User: This site mixes exposed hydrophobic side chains, methionines among them, with acidic and basic ones. How does a binder cover the greasy parts without stranding a charge? The target is a phage gp6-like head-tail connector protein from Desulfosporosinus, and the binder is a nanobody.

Target: MGLLTPQEAADMLRLPDPADYPQLNILLPFVEDFIKTATGHDWASDLTIDPTAKMLAATLAVRWFDDPAQMGNIPGNDIGVKSLIGQLHAKALGMLVV

Starting nanobody: EVQLVESGGGLVQAGGSLRLSCVASGIPVSKLDLAWYRQPPGNERDWVATIARSFISYADSVKGRFTVSRDNAKNTLYLQMNSLEPEDTATYYCWDLLRRIWGQGTLVTVSS

Expert: It has to match both shape and polarity, across a mostly helical surface. All structures and outcomes here are computed predictions, with no experimental confirmation. Numbering runs sequentially along each chain, without an antibody scheme. Each trial alters the template, meaning the best design so far.

User: How would you characterise the impact of F55N on the bound state?

Expert: It is predicted to be greatly destabilised. The binder's Phe55, in CDR2, rests against the target's Lys54 and Met55. With asparagine, no reliable complex emerges. A small amide is probably a poor replacement for a ring covering nonpolar surface.

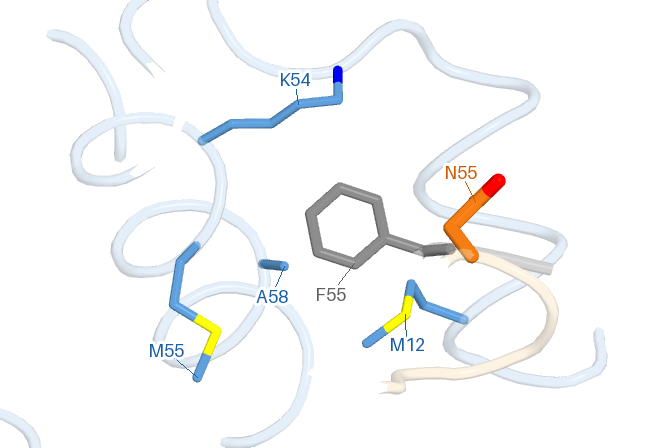
F55N overlaid on the template's pose near target Met12, Lys54, Met55 and Ala58, with the old side chain gray, the new one orange and target residues blue. The close-ups each come from a single predicted structure, whose polar contacts are dashed; only those that persist from model to model count as bonds in the text.

User: Say we engineer L98P into the binder. Gain, loss, or no real change?

Expert: A large predicted loss. Leu98 in CDR3 lies against the target's Val62, whereas the proline variant has no dependable placement. Proline removes a backbone NH and restricts the chain, which may distort the loop.

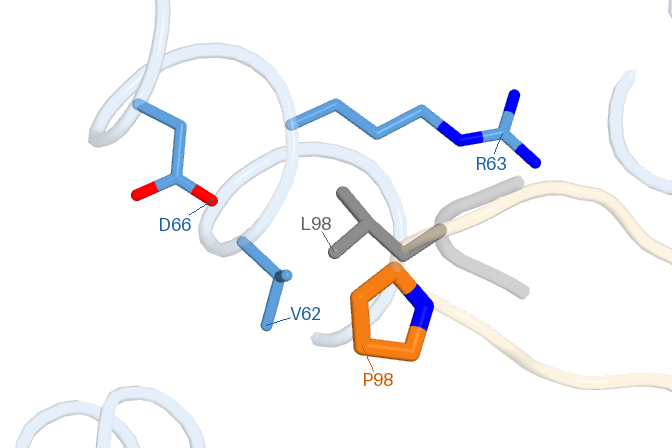
L98P with target Val62, Arg63 and Asp66.

User: Is S54G an upgrade?

Expert: No, a steep predicted downgrade, with the binding geometry left uncertain. Ser54 in CDR2 only grazes the target's Asp11, so its contacts hardly explain this. Glycine might make the loop too flexible.

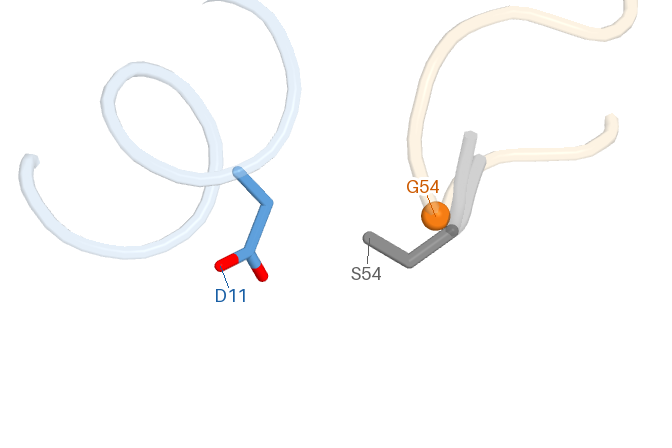
S54G superimposed on the template's pose beside target Asp11.

User: What happens to binding in the L98Q variant?

Expert: It is predicted to go up. Glutamine keeps leucine's contact with the target's Val62 and adds a hydrogen bond to Asp66, although the binder's Trp95 loses touch with target Arg63. A nonpolar stem with a neutral polar tip plausibly suits this border between greasy and charged surface. L98Q enters the template.

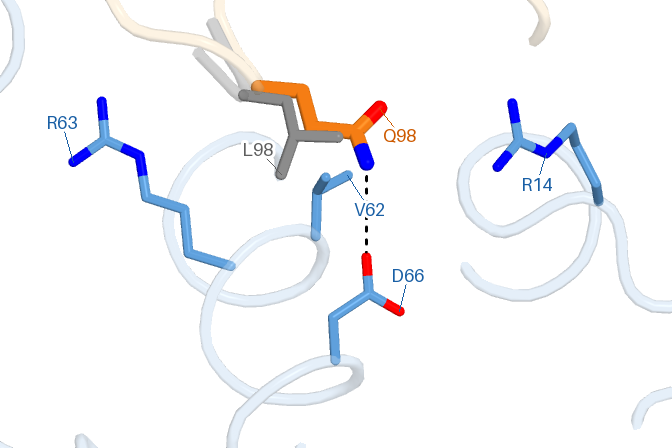
L98Q among target Arg14, Val62, Arg63 and Asp66.

User: Is T50M together with L97D neutral as far as binding goes?

Expert: No, the pair is predicted to be severely detrimental, leaving no credible pose. In the template, CDR2's Thr50 and CDR3's Leu97 both touch the target's Met55. Leu97 also meets Thr59, and its backbone hydrogen-bonds to Arg63. Burying aspartate there could be costly, but methionine might also crowd the site, and this trial cannot separate them.

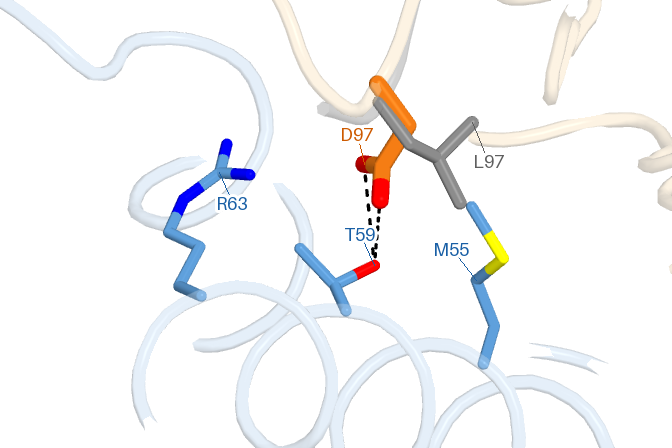
L97D with target Met55, Thr59 and Arg63.

User: How does L97I affect the bound state?

Expert: The prediction is that it is stabilised. Isoleucine retains the packing against target Met55 and Thr59 and the backbone bond to Arg63, while the binder's framework Tyr37 gains contact with target Ser83. With local contacts unchanged, a better fit from the shifted branch is only an inference. The template now carries L97I and L98Q.

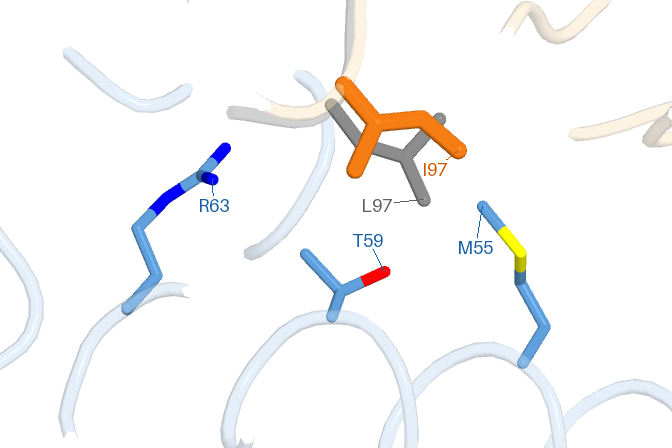
L97I with target Met55, Thr59 and Arg63.

User: Suppose we introduce S54D. Gain, loss, or no real change?

Expert: A heavy predicted loss. The binder's Ser54 now sits against the target's Asp11, and the aspartate variant cannot be placed with confidence. Repulsion from Asp11 and nearby Glu8 is plausible, though charge cannot explain the earlier glycine result.

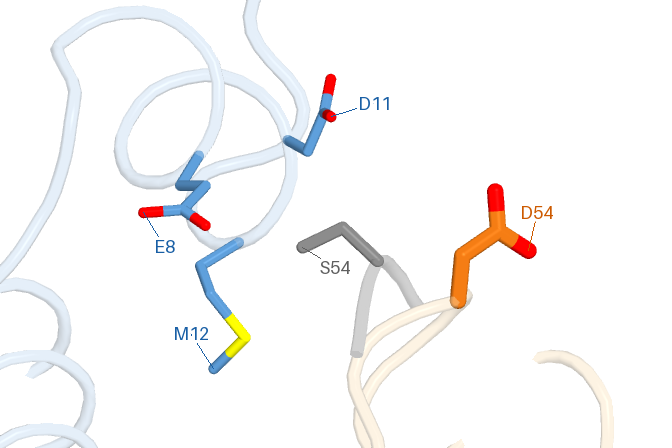
S54D laid over the template's pose near target Glu8, Asp11 and Met12.

User: Is I97V with R100Y an upgrade?

Expert: No, a major predicted downgrade, without a trustworthy complex. Valine shortens the side chain that covers target Met55 and Thr59. Tyrosine replaces CDR3's Arg100, which lies against the target's Arg63 despite their like charges and forms a salt bridge with Asp78. Lost packing, the lost bridge or both could be responsible.

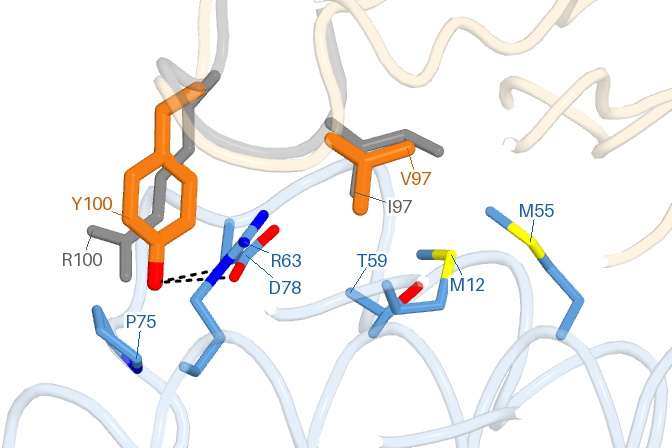
I97V and R100Y with target Met55, Thr59, Arg63 and Asp78.

User: What happens to binding with F55Y?

Expert: It is expected to fall sharply, and no convincing pose remains. In this template the binder's Phe55 contacts target Met55 and Ala58. Tyrosine adds just a hydroxyl, which may lack room or a partner. Together with asparagine, this suggests that the position disfavors polar groups in this arrangement.

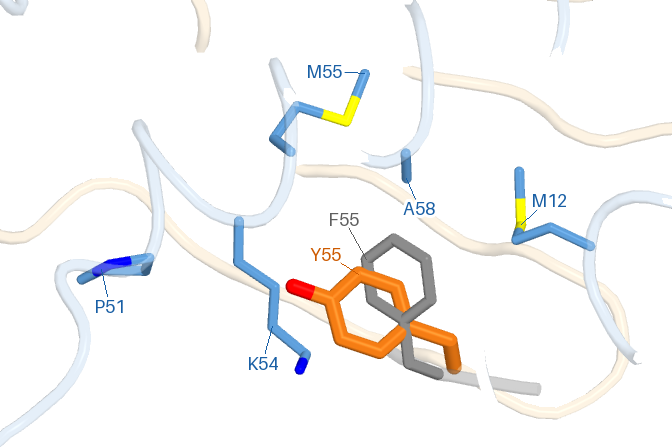
F55Y overlaid on the template's pose near target Met12, Lys54, Met55 and Ala58.

User: Is Q98R a neutral change?

Expert: No, it is predicted to be detrimental. Gln98 touches target Val62, though its Asp66 bond is absent from the current template's model. Arginine keeps Val62, forms a salt bridge with Asp66 and hydrogen-bonds to the Met12 backbone. However, it also approaches the target's positive Arg14, and the binder's Tyr37 loses Ser83. Repulsion may outweigh the new bonds, so glutamine stays.

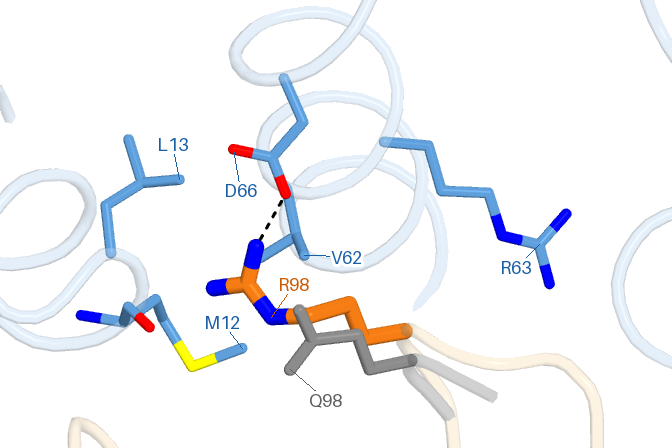
Q98R with target Met12, Val62, Arg63 and Asp66.

User: How would you characterise the effect of I97F on the bound state?

Expert: It is strongly destabilised in the prediction. Phenylalanine keeps isoleucine's contacts with target Met55, Thr59 and Arg63 and also reaches Met12. Yet the binder's Ala52 loses Met12, and Tyr37 loses Ser83. The ring may be bulky enough to push other parts of the interface apart.

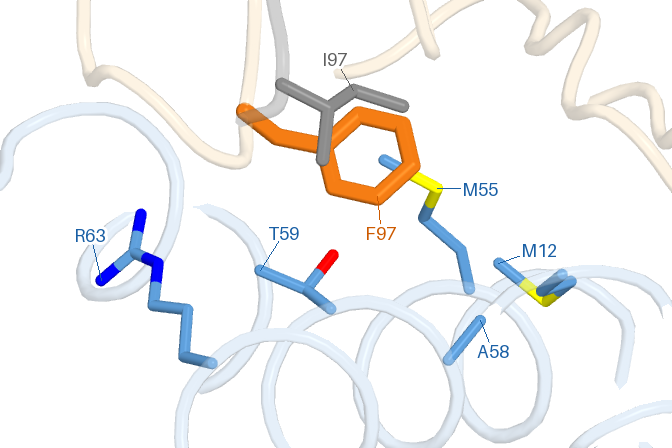
I97F among target Met12, Met55, Ala58, Thr59 and Arg63.

User: Say we put in R53Y. Gain, loss, or no real change?

Expert: A large computed loss, with no well-defined docking. Arg53 in CDR2 lies against the target's Arg14, so removing a like charge might look helpful. But the target's acidic Asp11 is also nearby, and arginine's charge or flexible reach may matter more.

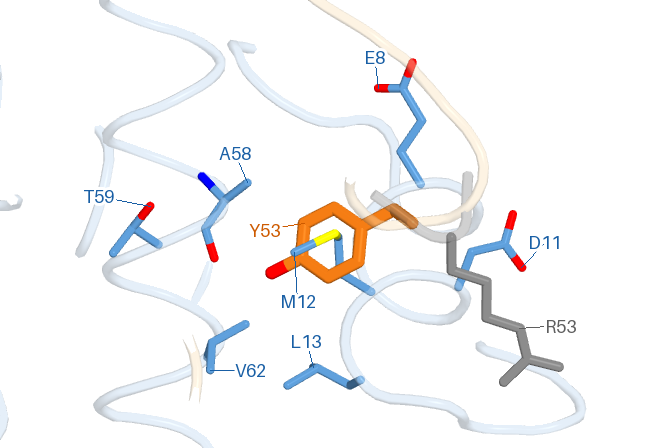
R53Y superimposed on the template's pose near target Glu8, Asp11, Met12 and Val62.

User: Is S54V an upgrade?

Expert: No, a big predicted downgrade. Valine touches target Asp11 as serine does, and the binder's Gln98 even regains its bond to Asp66, so the contacts do not account for the drop. With glycine and aspartate also faring poorly, the position seems to need a small, neutral hydrogen-bond donor.

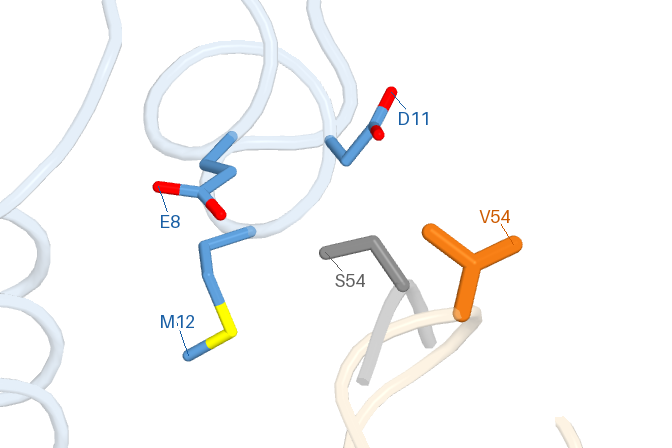
S54V beside target Glu8, Asp11 and Met12.

User: What happens to binding when D33F and S54Y are combined?

Expert: It likely goes far down. Asp33 in CDR1 touches target Met12 and forms a salt bridge with Arg14. Phenylalanine keeps Met12 and adds Val62 but gives up the bridge, while Tyr54 still meets Asp11. The binder's Lys31 and Phe55 gain contact with Arg14 and Lys54 respectively, but Ala52 loses Met12 and Arg53 loses Arg14. Either substitution could cause the decline.

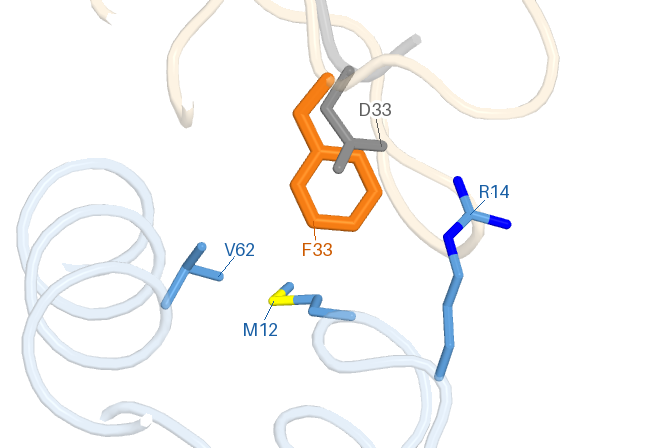
D33F with target Met12, Arg14 and Val62.

User: Is S57Y together with Y58I neutral for binding?

Expert: No, the pair is predicted to be highly beneficial. In CDR2, Ser57 and Tyr58 only brush the target's Pro51. Ile58 remains just as peripheral, but Tyr57 lies against target Lys54 and Met55, where a broad ring can cover their nonpolar parts.

Nearby contacts shift too. The binder's Ser54 trades simple packing for side-chain and backbone hydrogen bonds to Asp11, Phe55 leaves Ala58 for Asp11, and Ala52 loses Met12. Tyr57 is a tempting explanation, but neither substitution is tested alone. Both join the template.

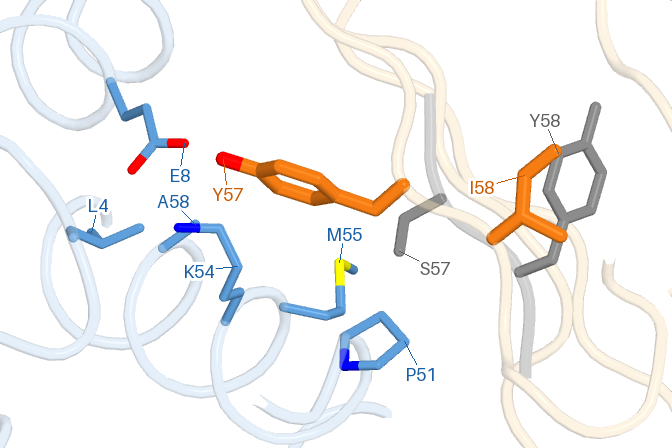
S57Y and Y58I with target Glu8, Pro51, Lys54, Met55 and Ala58.

User: What does D33M do to the bound state?

Expert: It is predicted to be destabilised. Methionine keeps contact with target Met12 and adds Val62, but forfeits aspartate's salt bridge to Arg14. The binder's Lys31 gains contact with Arg14 and Tyr57 with Met12, while Trp95 loses Thr59. As with phenylalanine here, extra hydrophobic contact seems a poor exchange for the charge pair. Asp33 stays.

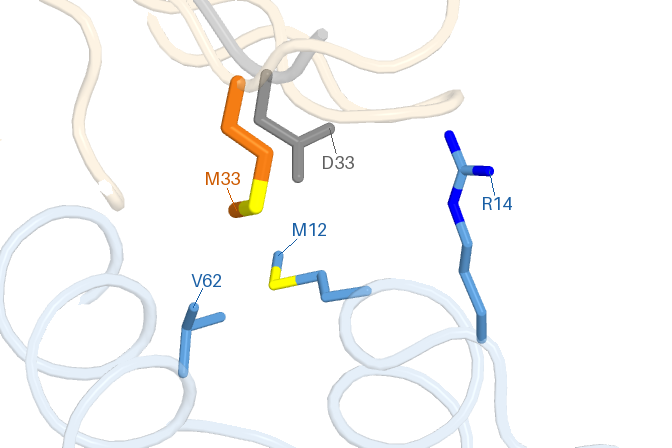
D33M with target Met12, Arg14 and Val62.

User: Which design is best overall?

Expert: The one carrying S57Y, Y58I, L97I and L98Q. It is predicted to bind far better than the starting nanobody, and its interface is modelled with confidence.

Final nanobody: EVQLVESGGGLVQAGGSLRLSCVASGIPVSKLDLAWYRQPPGNERDWVATIARSFIYIADSVKGRFTVSRDNAKNTLYLQMNSLEPEDTATYYCWDIQRRIWGQGTLVTVSS

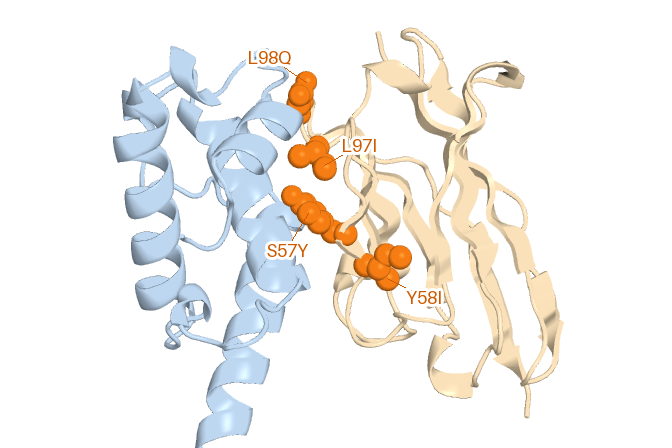
The whole final complex, with the target pale blue, the binder pale orange and side chains that differ from the start as orange spheres.

User: So what does this target want from a binder?

Expert: The predictions favor close nonpolar cover over the target's Met12, Met55 and Thr59. Binder position 97 does best with isoleucine, a mid-sized aliphatic side chain, and poorly with phenylalanine. Tyr57, introduced alongside Ile58, joins Thr50 and Trp47 around Met55. The binder's Tyr37, Trp95 and Trp102 meet target Gly80, although no trial probes them or Trp47.

Around that core, the predictions favor matched polar groups: binder Asp33 opposite Arg14, Arg53 and Ser54 bonding to Asp11, and neutral Gln98 beside Val62. Arg100 pairs with the target's Asp78, but is never changed alone. Position 55 prefers phenylalanine to either polar replacement, though in the final model its ring lies against target Glu8 and Asp11.

They argue against proline or arginine at binder position 98, tyrosine at 53, replacing Ser54, and swapping Asp33 for a hydrophobic residue. Added contacts alone are a poor guide, since several variants make new ones and are still predicted to bind less well.